# Fitting a minibinder to a flavin reductase-like protein

How does a small protein hold on to a surface that is part oily and part acidic? At this site on a flavin reductase-like domain-containing protein from Candidatus Marinimicrobia, isoleucine and tryptophan sit among carboxylates, histidines and strand backbone. A binder has to cover the nonpolar groups without leaving the polar ones stranded, cut off from water and lacking a partner.

The target sequence: MSLDQAAKKHALRLLHYNVVVVTAGTGEEIIGATVTFFMQSSMDPPLITMAIKADSRLYETLQKSRYFVANLVSRNDQKFASEFFKPRYLINHQMGQFDATAHEKGGAILEAAPVWIGCPVRTIVEEGDHHLVIGEIETVTVTDESKKVMCLSETGWHYGA

The starting minibinder, 63 residues long: MRYTSVLKEVNEEELKEHIKEAKAKGWKVIEAKSFKEMLKKAKKLNHKIYLVNGRYYILYEVR

Predicted starting complex, target first:
């Protein structure tokens, strides 16, 4: 029995996906990239689970530094999300064209983000081509309570499937 | 190469101690109410950045 590829693609594209700029690393190797496989996975303890492409520099960095900052993306801020479709490094207070500053425990805070969440990595599950990175929500900063966040389906973009 | 902007989250009592230490060393303390304002102020000097209750404090060495 084989998997119906057209049905699978259709079904997975009906799902709603977050859009988050995830950053990790320390010193001169602070990297960020856009992640869509991102969810709350526990309330107590408060956990985030995300699936990160296993052959990416972001994943390599997460394995080593074991801390990330999740920068939420405002609704309709496609420029912010798309800037990080390719990996960006923190250089002189910028990642790509966006202002950023390093976080003391790792990763970077993006000025464009209305919310950022700092998470130590608890567990990595090595399954498939996107490995699960489970982090505990350690700190949350809301910089603009008026902002709604992006949903991938509202952009016309697709990832996965 | 002299990029030293690192943000540390602290509580009010920790901030008071950091400010006290900074002033004893002749450092200045300024406040910013937004990330953008904070980053603009932090780019000029050797500094430390603290976040307390949505407000940014930049402690910086004069000259």
């Amino acid at each position: 029995m084989s998997l119906d590829q057209a049905a699978k693609k259709h079904a997975l594209r009906l799902l709603h996906y977050n859009v988050v700029v995830v950053t990790a690393g320390t010193g001169e190797e602070i990297i960020g990239a856009t992640v869509t496989f991102f969810m709350q996975s526990s309330m107590d303890p408060p956990l985030i689970t995300m699936a990160i492409k296993a052959d990416s520099r972001l994943y390599e960095t997460l394995q080593k530094s074991r801390y990330f900052v999740a920068n939420l993306v405002s609704r309709n801020d496609q420029k912010f999300a798309s800037e990080f479709f390719k990996p960006r490094y923190l250089i002189n207070h910028q990642m790509g064209q966006f202002d950023a500053t390093a976080h003391e425990k790792g990763g970077a805070i993006l000025e464009a983000a209305p919310v950022w969440i700092g998470c130590p990595v608890r567990t990595i599950v090595e399954e498939g081509d996107h490995h699960l990175v489970i982090g505990e929500i350690e700190t949350v900063t809301v910089t603009d309570e008026s902002k709604k966040v992006m949903c991938l389906s509202e952009t016309g973009w697709h990832y996965g499937a | 190469m002299r990029y030293t902007s690192v943000l540390k989250e602290v509580n009010e009592e920790e901030l008071k101690e950091h400010i006290k230490e900074a002033k004893a060393k002749g450092w200045k303390v300024i406040e910013a109410k937004s990330f953008k304002e904070m980053l603009k102020k932090a780019k000029k000097l050797n500094h430390k950045i603290y976040l307390v209750n949505g407000r940014y404090y930049i402690l910086y060495e004069v000259r």

All structures and binding effects here are computed, not measured. Each mutant is built on and compared with the template, the best design so far, and mutations always refer to the binder.

In the starting model, the binder's first strand pairs with target backbone at A102 and E104 through L7. From the binder's second helix, F35 reaches the target's I109 and L39 meets its H93 and D99, while L51 on the third strand rests against target W116.

## 1. S5N, L7Y, L39M

Given S5N, L7Y and L39M, predicted binding drops. In the template, S5 hydrogen-bonds to the target's H93 and T101, L7 lies against its T101 and I109, and L39 meets its H93 and D99. The replacements are all longer or bulkier and may fit poorly, but the mutant has no reliable docking to show which matters.

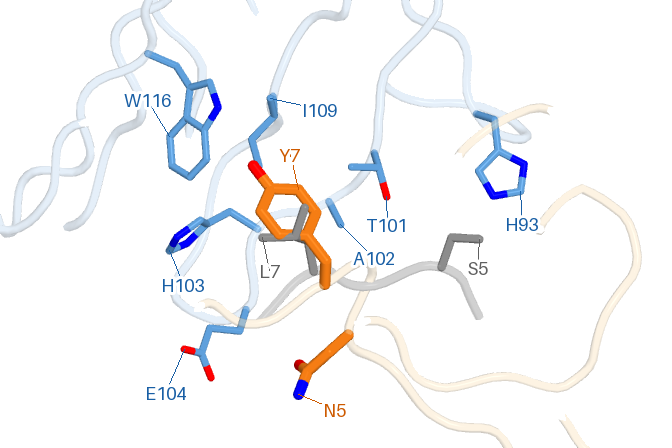
L7Y and S5N overlaid on the template's pose near H93, T101 and I109, with old side chains gray, new ones orange and target residues blue. In every panel, a dashed line is a polar contact in that particular model; the discussion ignores those that don't recur across predictions.

## 2. K8L

For the K8L mutant, the computed strength of binding shrinks, and its position on the target becomes uncertain. K8 lies against the target's E104, so leucine may be an unsuitably oily neighbor for that carboxylate.

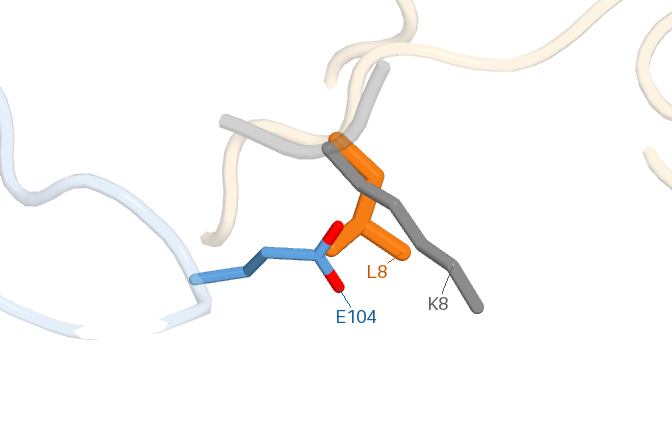
K8L overlaid on the template's pose beside target E104.

## 3. K36E, L51E

K36E with L51E likely disfavors complex formation, and no convincing pose emerges. K36 grazes the target's E111, and L51 covers part of its W116. Either glutamate could be costly, one facing a like charge and the other replacing a nonpolar contact.

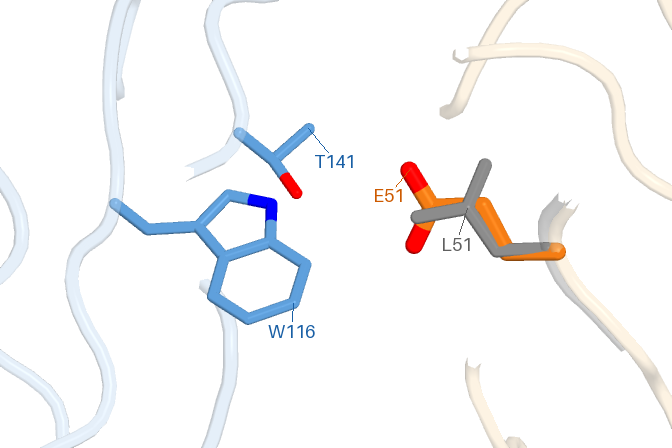
L51E overlaid on the template's pose near target W116 and T141.

## 4. F35E, L51A

Under F35E and L51A, the interface is expected to weaken. F35 sits against the target's A100, T101, I109 and E111, where glutamate would swap a broad ring for an acid next to an acid. Alanine would offer target W116 less cover than L51 does. Without a dependable pose, both explanations remain inferences.

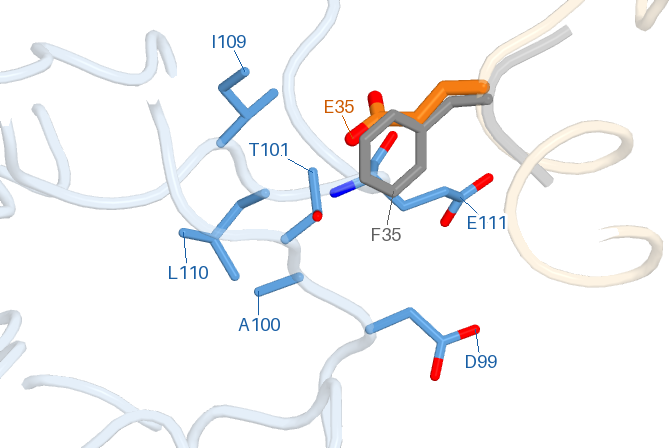
F35E overlaid on the template's pose among target D99, A100, I109 and E111.

## 5. V6T, K8G

With V6T and K8G, predicted binding rises sharply. V6 touches only the target's E104, whereas T6 also reaches A102 and H103; G8 keeps just a trace of the lysine's contact with E104. Elsewhere, binder E9 gains a hydrogen bond to target W116 and binder K48 a salt bridge to target E104, though binder Y3 leaves target H93.

Threonine keeps valine's strand-friendly branching while suiting polar surroundings, and glycine may let the strand settle differently. The credit cannot be divided, and both mutations enter the template.

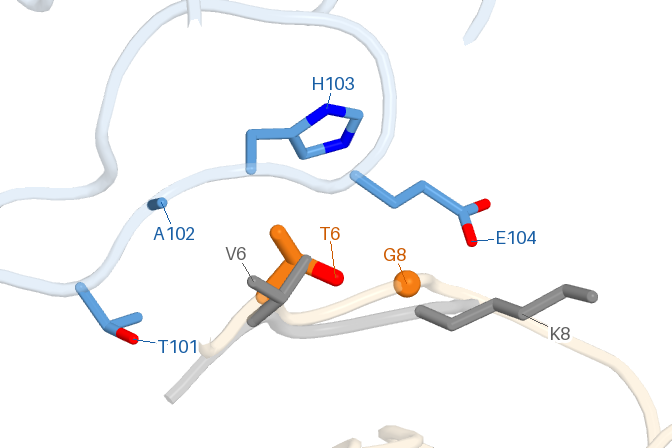
V6T and K8G beside target A102, H103 and E104.

## 6. T4Q, L7F

For the T4Q, L7F mutant, the modelled strength of binding falls. Neither residue at position 4 makes steady contact. F7 keeps the backbone pairing and the contact with target I109, trading T101 for H103 and W116. However, binder T6 loses target A102 and H103, and binder E9 loses its bond to W116, so the ring's gains may come at its neighbors' expense.

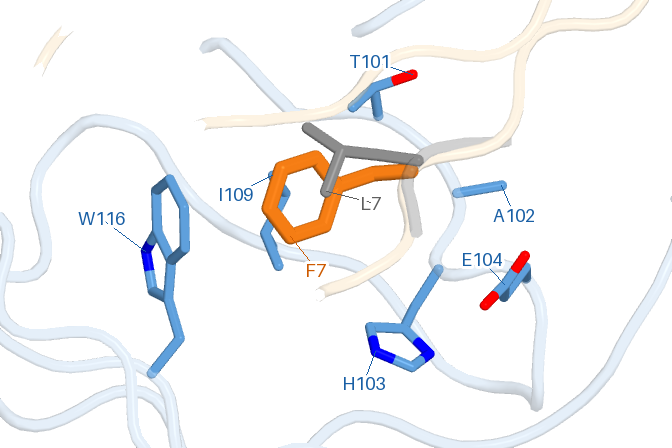
L7F among target H103, I109 and W116.

## 7. T4Q, L7F, H18F

Together, T4Q, L7F and H18F likely disfavor complex formation strongly. Q4 only skims the target's G27 and L90, and the gains and losses around F7 repeat those of mutant 6. Position 18, in the first helix, has no steady target contact as either residue, so the contacts do not explain the steeper fall.

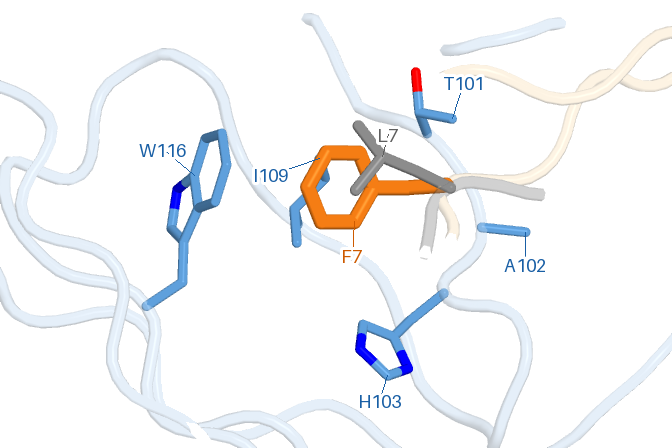
L7F in this mutant, with target A102, H103, I109 and W116.

## 8. R2Q, K36E, H47L

Under R2Q, K36E and H47L, the interface is predicted to become much weaker, with no trustworthy pose. R2 and H47 only brush the target's E28 and H93, respectively, but in this template K36 forms a salt bridge with target D99 and touches E111. Reversing its charge between those acids is a plausible cause, though not an isolated one.

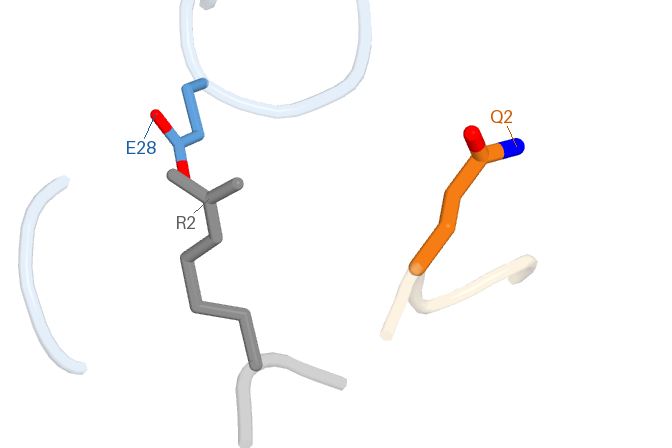
R2Q overlaid on the template's pose near target E28.

## 9. T4Q, L7F, H47A

Given T4Q, L7F and H47A, computed binding rises. Q4 now hydrogen-bonds to the backbone of target G27 and touches A102, while F7 keeps the strand pairing and covers target I109 and W116. The losses at binder T6 and E9 recur. A47 gives up the histidine's faint contact with target H93, and binder K43 gains a backbone hydrogen bond to that residue.

Only H47A separates this from mutant 6, so it makes the difference in this background, perhaps by giving the binder room to settle near target H93. All three mutations are carried forward.

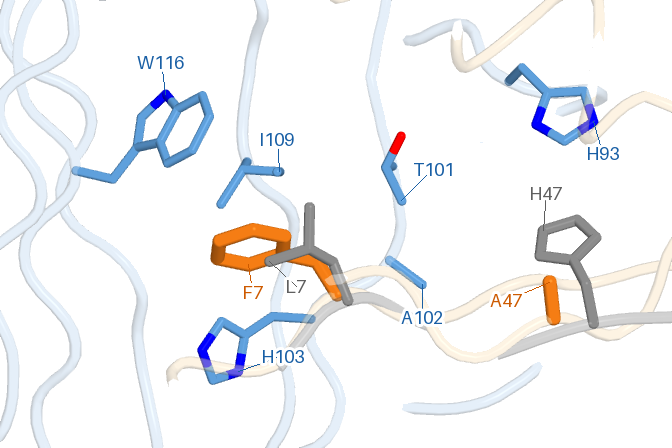
L7F and H47A with target H93, I109 and W116.

## 10. F7D, Y56F

For the F7D, Y56F mutant, the expected strength of binding shrinks greatly, and the docking is unresolved. Aspartate puts a charge where F7 covers the target's I109 and W116. That looks more disruptive than removing the hydroxyl from Y56, which scarcely reaches W116.

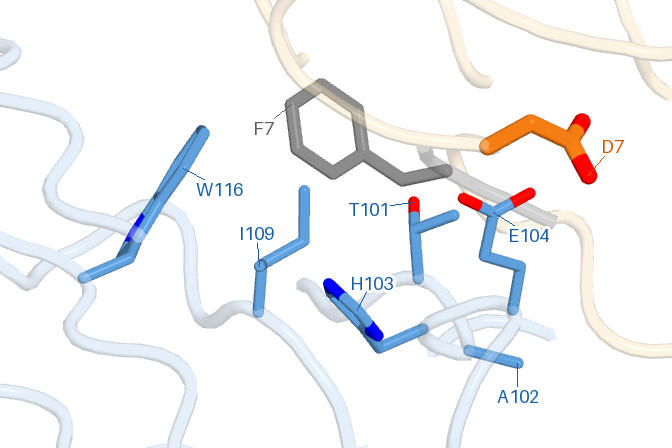
F7D overlaid on the template's pose near target I109 and W116.

## 11. F7H, E9G, Y56R

F7H, E9G and Y56R likely disfavor complex formation by a wide margin, leaving no credible pose. Histidine is smaller and more polar than F7, glycine cannot supply E9's side-chain hydrogen bonding near target H103 and T139, and arginine could bring a charge toward target W116. Any of these may contribute.

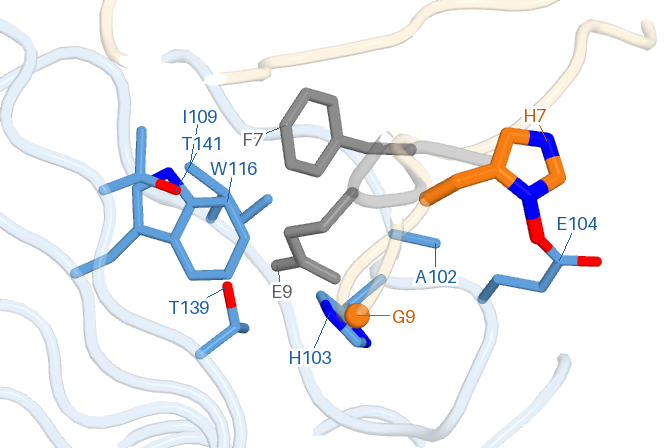
F7H and E9G near target H103, I109, W116 and T139.

## 12. K36Q

Under K36Q, the modelled interface becomes far weaker and loses its defined placement. Glutamine is long and polar but cannot preserve the salt bridge to the target's D99. Since this is the only mutation, it suggests that the lysine's charge matters.

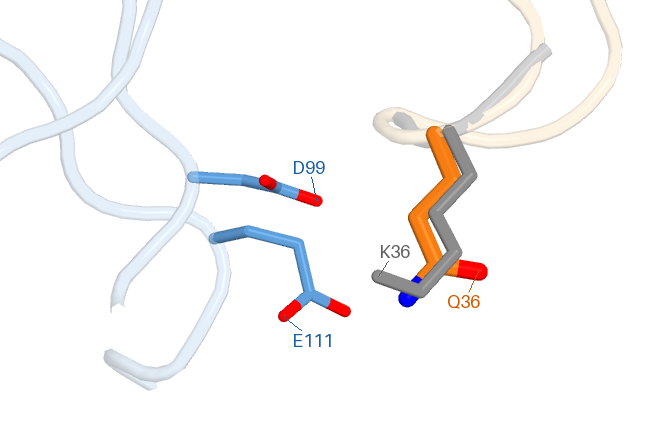
K36Q overlaid on the template's pose near target D99 and E111.

## 13. F7R

Given F7R, predicted binding drops steeply, and no pose can be trusted. Arginine can stack against tryptophan, but its charge probably suits the target's I109 and W116 patch poorly. Mutants 10 and 11, also polar here, fit that reading.

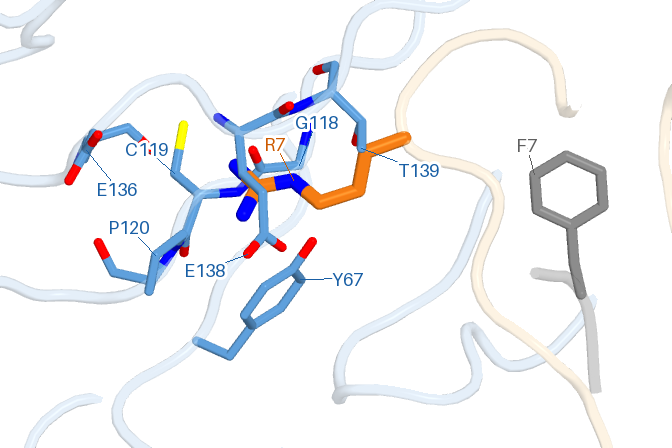
F7R overlaid on the template's pose, with target residues including Y67, E136, E138 and T139.

## 14. T6I, L39I, I49V

For the T6I, L39I, I49V mutant, the computed strength of binding falls a long way, and the docking is in doubt. T6 loses its hydroxyl beside the target's E104, L39 changes its branching against H93 and D99, and I49, which just reaches target T101, gets shorter. Isoleucine also favors helices less than leucine does, so conservative-looking swaps may add up.

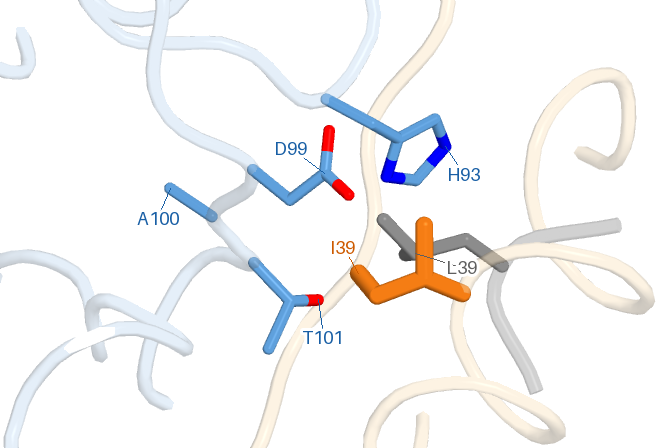
L39I near target H93, D99, A100 and T101.

## 15. G8Y, F35R, Y56V

G8Y, F35R and Y56V likely disfavor complex formation heavily. Y8 leans on the target's E104 more than glycine does, and V56 loses the tyrosine's slight touch on W116. R35 forms a salt bridge with target E111 but abandons the ring's contacts with D99, A100, I109 and W116.

The binder's N-terminal loop picks up backbone hydrogen bonds to target N92 and H93, yet the salt bridges from binder K36 to target D99 and binder R2 to target E28 disappear. The new polar contacts apparently cannot repay these losses.

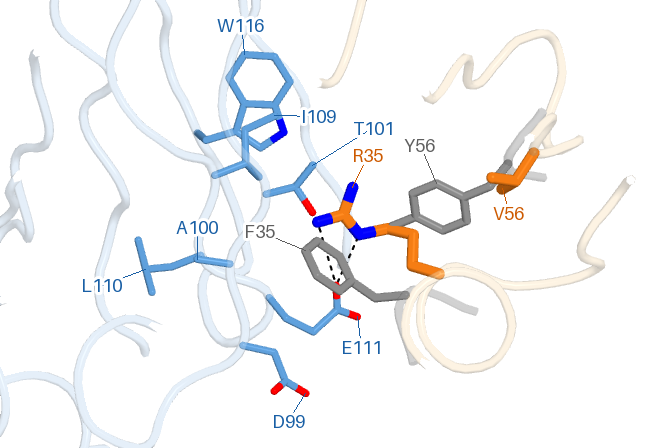
F35R and Y56V with target D99, I109, E111 and W116.

## 16. H18F

Under H18F, the interface is predicted to become stronger, and the mutation joins the template. Neither residue makes steady contact with the target, so the contacts offer no explanation. An effect on the binder's own fold is possible, but it would have to depend on context, since adding H18F worsens the prediction between mutants 6 and 7.

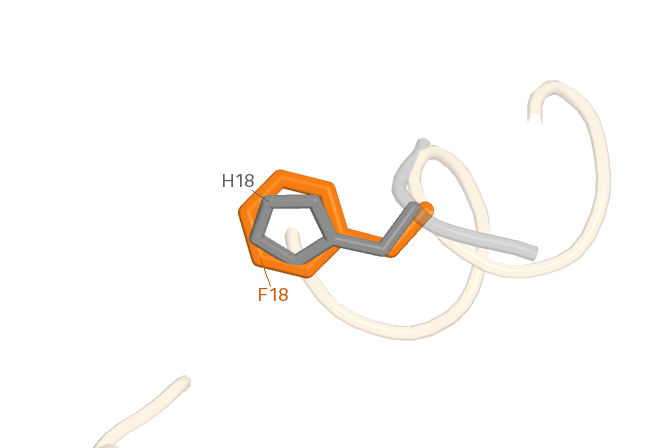
H18F, with no target residue close enough to be drawn.

## 17. Q4F, K36M

With Q4F and K36M, expected binding drops markedly, and the mutant finds no settled pose. Phenylalanine lacks the amide that Q4 can offer the backbone of target G27, and methionine cannot form a salt bridge with target D99. Judging by K36Q, the lost charge alone might suffice.

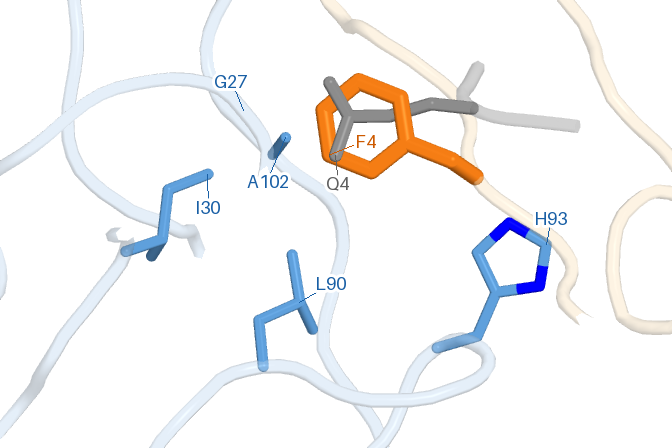
Q4F near target G27, I30, L90 and A102.

## 18. F35Y, K36R, A42G

For the F35Y, K36R, A42G mutant, the predicted strength of binding shrinks severely, without a reliable pose. Tyrosine adds a hydroxyl to the ring nestled against target I109 and W116. Arginine keeps the charge facing target D99 but changes its shape, and glycine may loosen the helix where A42 skims target H93. Keeping an aromatic ring and a positive charge is not enough in this combination.

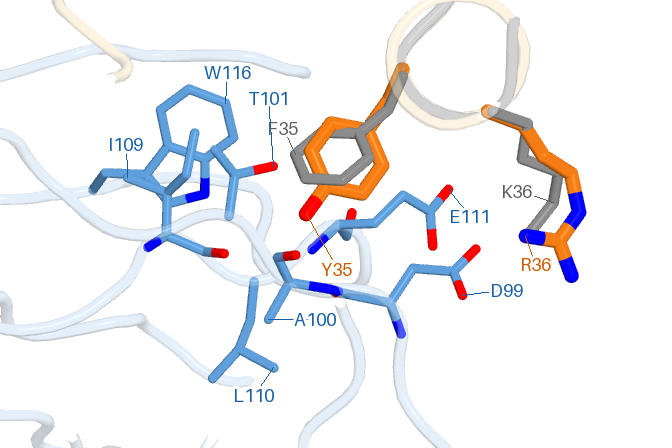
F35Y and K36R overlaid on the template's pose near target D99, I109, E111 and W116.

## 19. M1K, L51M

M1K with L51M likely disfavors complex formation. Unlike M1, K1 engages the target, through a backbone hydrogen bond to N92, and binder Y3 and S5 add bonds to target N92 and H93. But M51 contacts target T141 in place of W116, binder F35 loses target D99 and A100, and binder E9 no longer rests against target H103. The lost packing may outweigh the added hydrogen bonds.

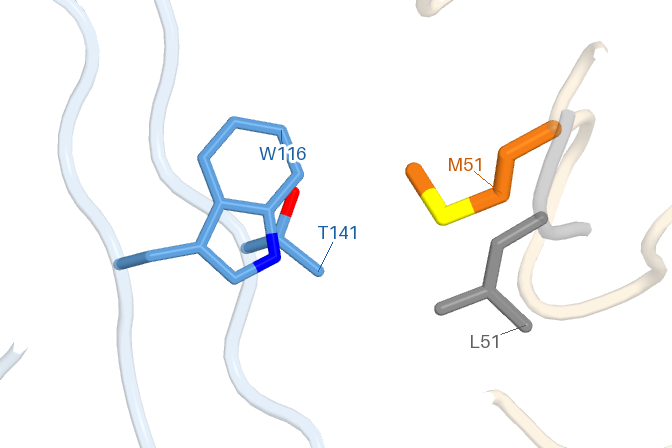
L51M near target W116 and T141.

## What this target wants

The best design is mutant 16, which carries T4Q, V6T, L7F, K8G, H18F and H47A. It has a confidently modelled interface and is predicted to bind far better than the starting design.

Its sequence: MRYQSTFGEVNEEELKEFIKEAKAKGWKVIEAKSFKEMLKKAKKLNAKIYLVNGRYYILYEVR

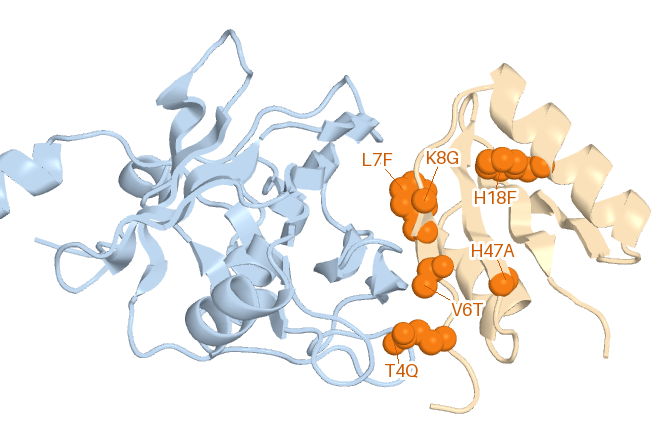
The final complex, with the target pale blue, the binder pale orange and side chains that differ from the start as orange spheres.

The predictions favor a binder strand paired with the backbone of target A102 and E104, alongside nonpolar cover for target I109 and W116 from binder F7, F35 and L51. Around that core, they favor lysine at binder position 36 for target D99, leucine at 39 for target H93 and D99, and polar partners at the edges: binder Q4 for target G27, and binder E9 for target H103 and T139. T6 and G8 help as a pair, while A47 and F18 help in the backgrounds described without steadily touching the target.

The predictions argue against polar or charged side chains at binder positions 7 and 35, removing the charge at 36, and leucine at 8. The evidence is most direct for F7R, K36Q and K8L, each made alone. Extra hydrogen bonds or salt bridges appear to be a poor trade when they cost the binder its central packing.